The target is a rhodanese from Alphaproteobacteria, possibly a single domain of it: MTKTIKEMLEEANTVVPVISPQDAFDLQKQGALIIDTREIEEVKKSGKVKGAYHIPRGLIEFQNKITNPNGIEDFSPENTIILYCAAGGRAALAGKALNDLGFNSVFNLGGFNDWTSANLPIEKED

The starting design is a 72-residue minibinder: NEEREEELEEVRRRARRLIRRIPMPLFLGLLRLIREVENNIGNPEAFEEYMKKAKEMLEYLEKIDEELRKAQ

The predicted pose of the binder on its target:
């Protein structure tokens, strides 16, 4: 049985709600973890959301505390996880994978440009 | 602004106790009110107006949280 990318994104959207950049920022101030799921080259070029962790989409399932005892401490199912990429598609699919692993509070903030268009803070990292 | 900053921090502390305990749409609504309080910290009249609304929402959501705990 095969699914189209449209069907995969629709399935993901049922469990990974999209939220605005401003709502994501408010949640971050309350302890939510924002994750940039883009490739390192994209992050080097543009910077990333201030305070976000960078975990490429392909590593999302492997860097969290459910699957890796040495994983990022705040990347745990007891926290709220907010994902973004360039346009939101990678974030939706990554969030669906986290939901399947037992994360119950996962949100899609969309694309990096949505954040910068809202004039929210960014940072550059090596 | 020191007294208003302290009042805002207390509201933030109360809100933090509700994260993931009430439906997210309601929690985000509270956070939007708190953002309006913060944005108006230098305007005493607007600050007091938004602070009143934020405290009323906090009391409402704290009651909802209590009721959700009883329903478990």
């Amino acid at each position: 049985m095969t699914k189209t990318i449209k069907e995969m994104l629709e399935e993901a959207n049922t469990v990974v709600p999209v939220i605005s950049p401003q709502d994501a920022f408010d949640l971050q101030k309350q302890g939510a973890l924002i994750i940039d799921t883009r490739e390192i080259e994209e992050v080097k070029k543009s910077g990333k959301v201030k305070g976000a962790y960078h975990i490429p989409r392909g590593l999302i399932e492997f860097q969290n505390k459910i699957t890796n005892p040495n994983g990022i401490e705040d990347f745990s199912p007891e926290n709220t996880i907010i994902l973004y990429c360039a346009a939101g598609g990678r974030a939706a699919l990554a969030g669906k994978a986290l939901n399947d692993l037992g994360f119950n509070s996962v949100f899609n903030l969309g694309g990096f440009n949505d954040w910068t268009s809202a004039n929210l803070p960014i940072e550059k990292e090596d | 602004n020191e007294e208003r900053e302290e009042e805002l921090e207390e509201v933030r502390r109360r809100a933090r106790r509700l994260i993931r305990r009430i439906p997210m749409p309601l929690f985000l609504g509270l956070l939007r009110l708190i953002r309006e309080v913060e944005n108006n910290i230098g305007n005493p009249e607007a600050f007091e107006e938004y602070m009143k609304k934020a405290k009323e929402m906090l009391e409402y959501l704290e009651k909802i949280d209590e009721e959700l705990r009883k329903a478990q």

The site combines a target helix bearing Gln22, Asp23, Asp26, Leu27, Lys29 and Gln30, a loop from Glu78 to Thr80, and a strand carrying Ser105 and Phe107. The binder's second helix lies against the target helix, while its first reaches the loop. All structures and changes in binding described here are computed, not measured. Each variant is made from, and compared with, the best design so far, called the working design.

## Positions 20 and 59

What happens with glycine in place of the binder's Arg20 and alanine in place of Glu59?

The modelled interface deteriorates, and the starting design stays. Arg20, on the first helix, hydrogen-bonds to the target's Thr80 and Glu78 backbone, whereas Glu59, on the third, has no lasting contact. The variant cannot be placed reliably, plausibly because glycine offers the loop no side chain and loosens helices.

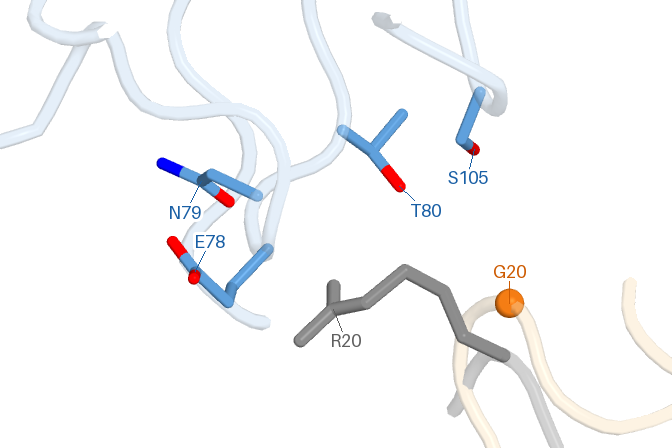
Glycine in place of Arg20 near target Glu78, Asn79 and Thr80, with the old side chain gray, the new residue orange and the target blue. The close-ups each come from a single predicted structure, whose polar contacts are dashed; the text goes by what most predictions agree on, which may be fewer bonds.

## Positions 24 and 28

How does the binder fare with glutamine in place of Met24 and histidine in place of Leu28?

It is expected to be a much weaker binder and is set aside. Both original residues, on the second helix, rest on the target's Leu27, and Met24 also meets its Phe107. No dependable binding position emerges, which suggests that this polar pair covers the hydrophobic patch poorly.

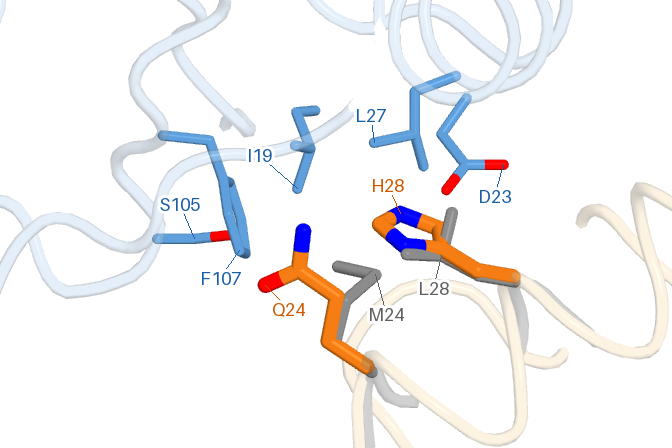
Glutamine in place of Met24 and histidine in place of Leu28, overlaid on the earlier pose near target Leu27 and Phe107.

## Positions 31 and 34

What comes of valine in place of Leu31 and phenylalanine in place of Ile34?

The modelled interface improves, making this the working design. Val31 keeps leucine's contacts with target Asp26 and Gln30 but gives up Leu27. Phe34 reaches target Gln30, where isoleucine has no steady partner, and the binder's Arg16 gains a hydrogen bond to the backbone of target Lys29. The broad ring may suit glutamine's flat amide, though neither mutation is tested alone.

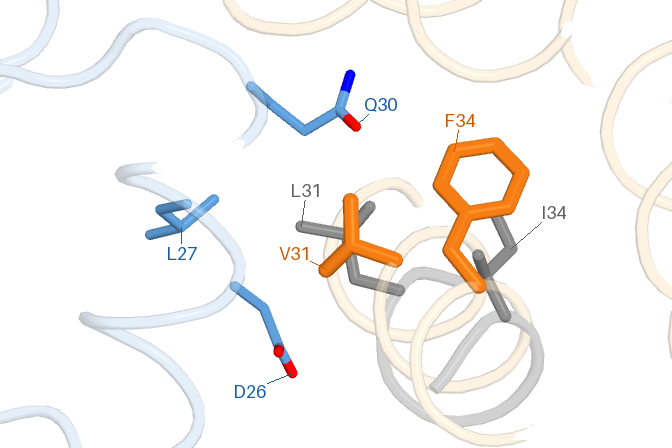
Valine in place of Leu31 and phenylalanine in place of Ile34, with target Asp26, Leu27 and Gln30.

## Positions 12 and 38

What about aspartate in place of Arg12 and glycine in place of Glu38?

The modelled interface deteriorates sharply, so both are dropped. Arg12 lies against target Lys29 and Gln30 despite sharing the lysine's charge, and Glu38 forms a salt bridge with that lysine. The variant's placement is uncertain; losing the bridge and the packing may outweigh any relief from repulsion.

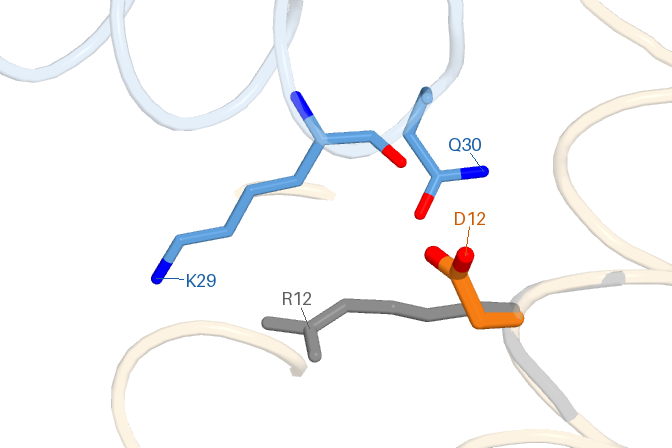
Aspartate in place of Arg12, overlaid on the earlier pose beside target Lys29 and Gln30.

## Positions 34 and 35

How does the design respond to asparagine in place of Phe34 and leucine in place of Arg35?

A much weaker binder is expected, and the working design stands. Asparagine removes the ring lying on target Gln30, and leucine cannot reproduce arginine's salt bridges to target Asp23 and Asp26. Either loss could explain why no convincing complex is predicted.

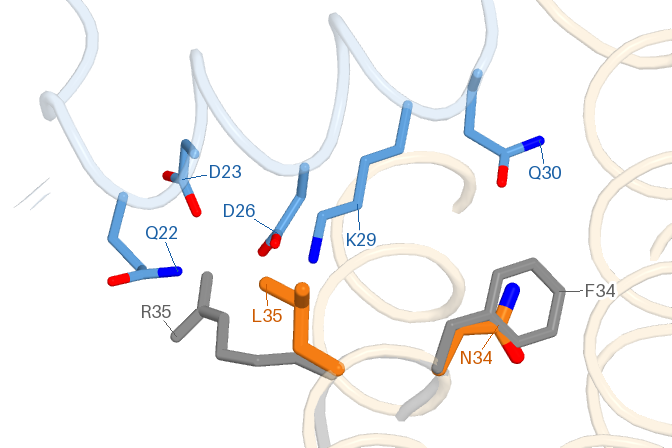
Asparagine in place of Phe34 and leucine in place of Arg35, overlaid on the earlier pose near target Asp23, Asp26 and Gln30.

## Position 35

What does tyrosine in place of Arg35 do by itself?

The modelled interface deteriorates greatly, and the mutation is discarded. Arginine leans on target Gln22 and pairs with both aspartates; with tyrosine, the binder has no well-defined position. A rigid, neutral ring appears to be a poor substitute for a flexible positive side chain at this acidic patch.

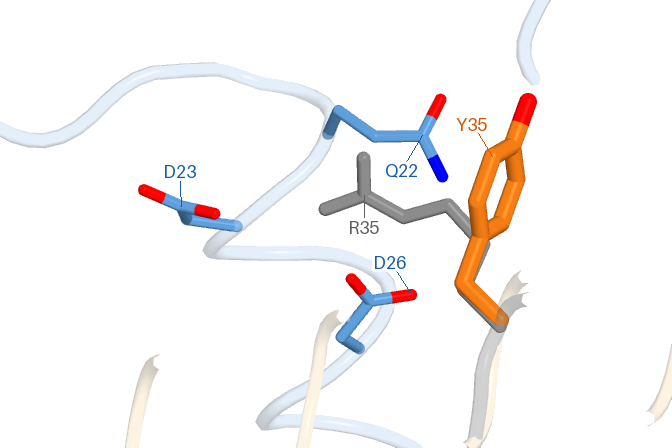
Tyrosine in place of Arg35, overlaid on the earlier pose with target Gln22, Asp23 and Asp26.

## Positions 12 and 16

What follows from threonine in place of Arg12 and histidine in place of Arg16?

This variant is expected to be a weaker binder and is not kept. Thr12 only grazes target Gln30, while His16 touches it but lacks arginine's hydrogen bond to the target backbone at Lys29. The binder's Val31 and Phe34 also lose Gln30, so the long arginines may help seat the neighbouring helix.

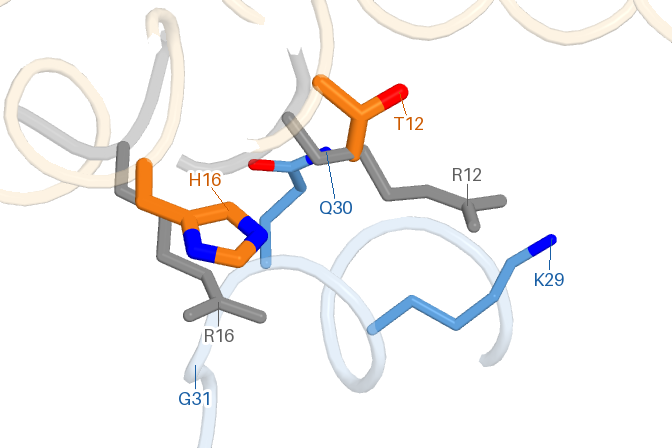
Threonine in place of Arg12 and histidine in place of Arg16, with target Lys29, Gln30 and Gly31.

## Position 16

And tyrosine in place of Arg16?

Predicted binding is about the same, so arginine stays. Tyrosine retains contact with target Gln30 but loses the backbone hydrogen bond. New contacts may compensate: the binder's Ile19 meets target Ala32, and its Met24 meets target Thr80.

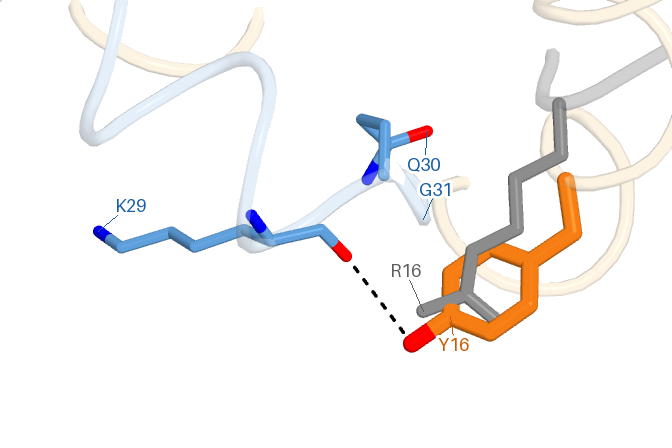
Tyrosine in place of Arg16, beside target Lys29, Gln30 and Gly31.

## Positions 19 and 28

What is the effect of threonine in place of the binder's Ile19 and phenylalanine in place of Leu28?

The modelled interface deteriorates severely, and neither is retained. The binder's Ile19 only brushes the target, whereas Leu28 sits against target Asp23 and Leu27. The larger ring may crowd that spot, or threonine may unsettle the first helix, but without a reliable complex the cause remains open.

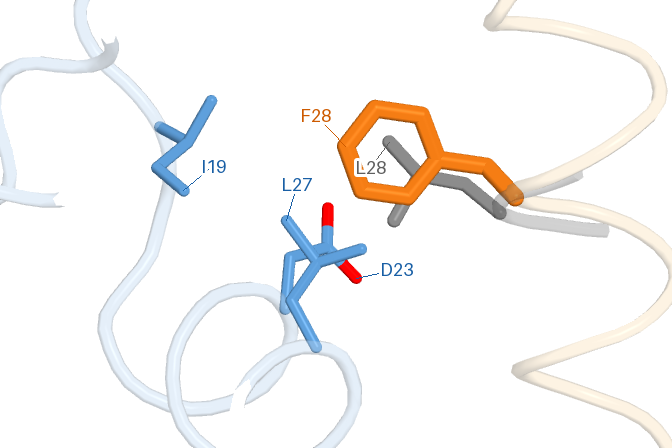
Phenylalanine in place of Leu28, with the target's Ile19, Asp23 and Leu27.

## Positions 24 and 27

Where do threonine in place of Met24 and glutamine in place of Phe27 lead?

The variant is expected to be a stronger binder and becomes the working design. Position 27 trades packing against target Leu27 and Gln30 for hydrogen bonds to Thr80 and Ser105, whose hydroxyls are natural partners for an amide. Thr24 touches target Ser105 and Phe107, and the binder's Leu28 shifts from the target's Leu27 to its Ile19 and Phe107.

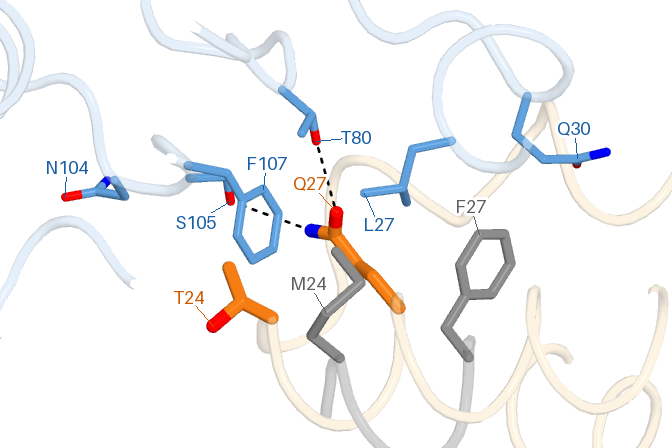
Threonine in place of Met24 and glutamine in place of Phe27, with target Leu27, Thr80, Ser105 and Phe107.

## Positions 12 and 16 again

How do glutamate in place of Arg12 and phenylalanine in place of Arg16 perform?

The modelled interface deteriorates, and both arginines remain. Glu12 turns a like-charge approach to target Lys29 into a salt bridge. Phe16 loses the hydrogen bond to that lysine's backbone, but makes a backbone hydrogen bond with target Gln30 and touches Gly31. These seemingly favorable contacts do not explain the result.

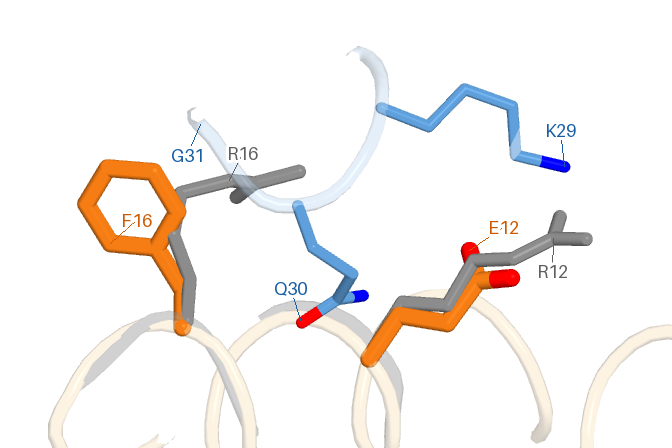
Glutamate in place of Arg12 and phenylalanine in place of Arg16, near target Lys29, Gln30 and Gly31.

## Position 24

What happens with methionine back in place of Thr24?

The modelled interface improves, and methionine is carried forward. It keeps the contacts with target Ser105 and Phe107 and extends to Pro17, probably thanks to its longer nonpolar chain. This also points to Gln27 as the source of the earlier paired gain.

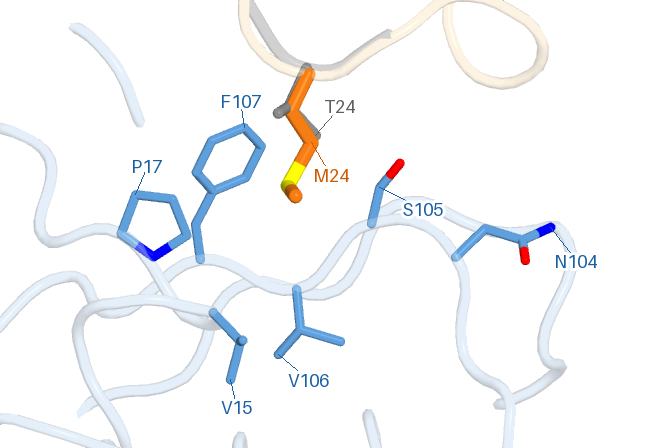
Methionine in place of Thr24, with target Pro17, Ser105 and Phe107.

## Position 35 again

How does asparagine in place of Arg35 compare?

A weaker binder is expected, so Arg35 is retained. Asparagine touches target Asp26 but forfeits the salt bridges to Asp23 and Asp26 and a hydrogen bond to the Gln22 backbone. Polarity without charge and reach seems insufficient here.

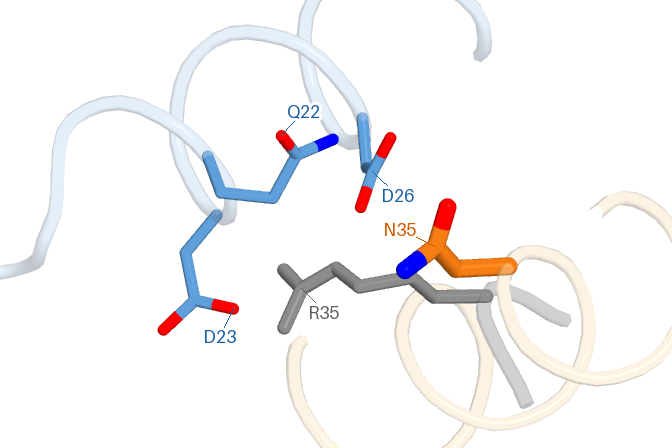
Asparagine in place of Arg35, facing target Gln22, Asp23 and Asp26.

## Position 52

What does serine in place of Lys52 do?

The modelled interface is essentially unchanged, and the mutation is not adopted. Neither residue at this third-helix position makes persistent contact with the target.

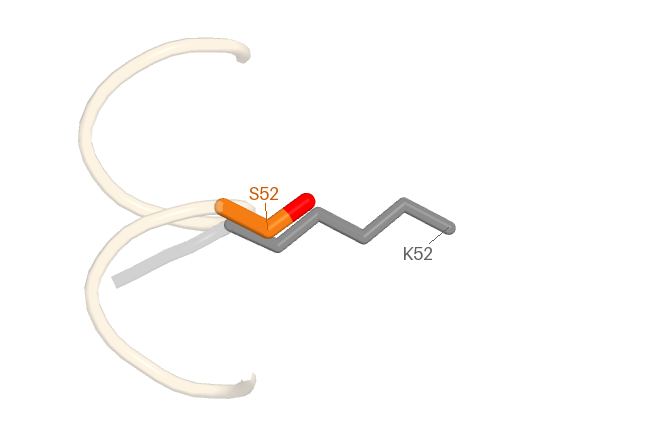
Serine in place of Lys52, with no target residue near enough to draw.

## Positions 16 and 20

What results from leucine in place of Arg16 and histidine in place of Arg20?

Binding is expected to stay about level, leaving the working design as it is. Leu16 still meets target Gln30 but loses the hydrogen bond to the Lys29 backbone. His20 exchanges a hydrogen bond with target Asn79 for bonds to Thr80 and the Gln30 backbone. Gains and losses may cancel.

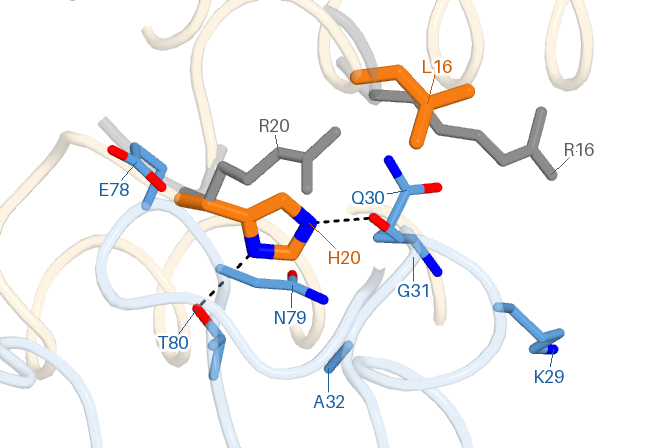
Leucine in place of Arg16 and histidine in place of Arg20, with target Lys29, Gln30, Asn79 and Thr80.

## Positions 20 and 60

What about serine in place of Arg20 and glutamate in place of Tyr60?

A stronger binder is expected, and both mutations enter the working design. Ser20 stays against target Asn79 but hydrogen-bonds to the Glu78 backbone instead of that asparagine. A small hydroxyl side chain may fit the loop well. Position 60, on the third helix, has no regular target contact before or after, though an indirect contribution is possible.

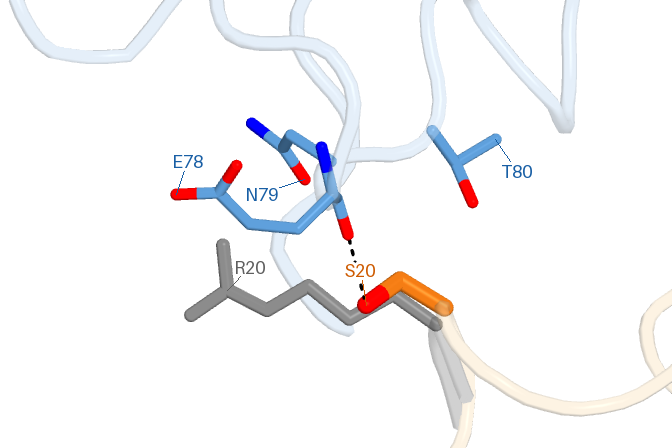
Serine in place of Arg20, beside target Glu78, Asn79 and Thr80.

## Positions 20 and 24

How does the binder fare with threonine in place of Ser20 and serine in place of Met24?

The modelled interface deteriorates steeply, and the variant is dropped. Thr20 preserves serine's loop contacts. Ser24 hydrogen-bonds to target Ser105 and touches Phe107 but no longer reaches Pro17, while the binder's Arg32 loses its packing against target Asp23. Reduced nonpolar coverage at position 24 is the likelier cause, although it is not isolated.

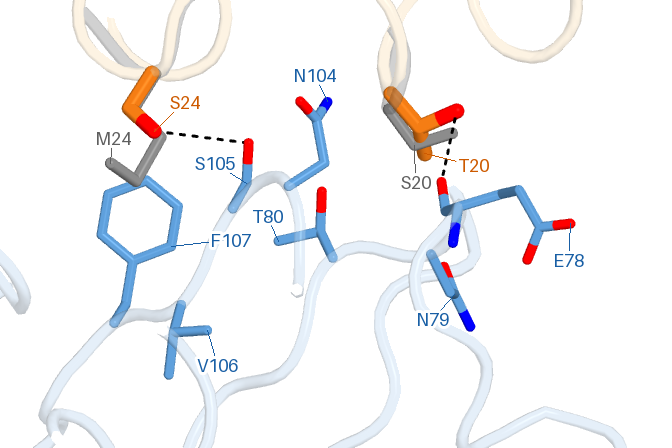
Threonine in place of Ser20 and serine in place of Met24, with target Glu78, Asn79, Ser105 and Phe107.

## Positions 34 and 35 again

What comes of asparagine in place of Phe34 and tyrosine in place of Arg35?

This is expected to be a far weaker binder and is not carried forward. The ring against target Gln30 and the charge facing Asp23 and Asp26 both disappear, and no trustworthy placement is found. The large loss with Tyr35 alone in an earlier design suggests that it could suffice here.

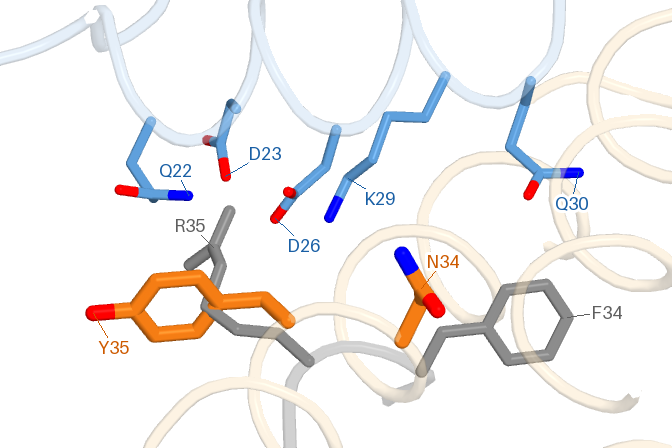
Asparagine in place of Phe34 and tyrosine in place of Arg35, overlaid on the earlier pose near target Asp23, Asp26 and Gln30.

## The resulting design

The best design overall carries Ser20, Gln27, Val31, Phe34 and Glu60, with Met24 restored. Its interface is confidently modelled, and it is expected to be a much stronger binder than the starting design.

Its sequence is: NEEREEELEEVRRRARRLISRIPMPLQLGLVRLFREVENNIGNPEAFEEYMKKAKEMLEELEKIDEELRKAQ

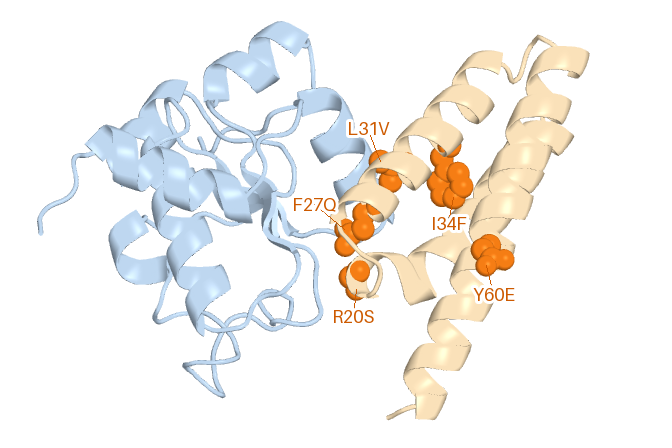
The whole final complex, with the target pale blue, the binder pale orange and side chains that differ from the start as orange spheres.

What does this target want from a binder?

The predictions most directly favor arginine at position 35, facing target Asp23 and Asp26, and a long nonpolar methionine at 24, covering target Pro17 and Phe107. They also favor glutamine at 27 for hydrogen bonds to target Thr80 and Ser105.

Support for other positions comes mainly from paired mutations. It points to serine at 20 against the target loop, leucine at 28 on the hydrophobic patch, and valine at 31 with phenylalanine at 34 along the target helix. Around target Lys29 and Gln30, the favored arrangement is glutamate at 38 with arginines at 12 and 16, although position 16 tolerates tyrosine.

The predictions argue against neutral replacements at 35, short polar residues at 24 and, less certainly, glycine at 20 or 38 and rings at 28. An added salt bridge or hydrogen bond does not by itself ensure better predicted binding.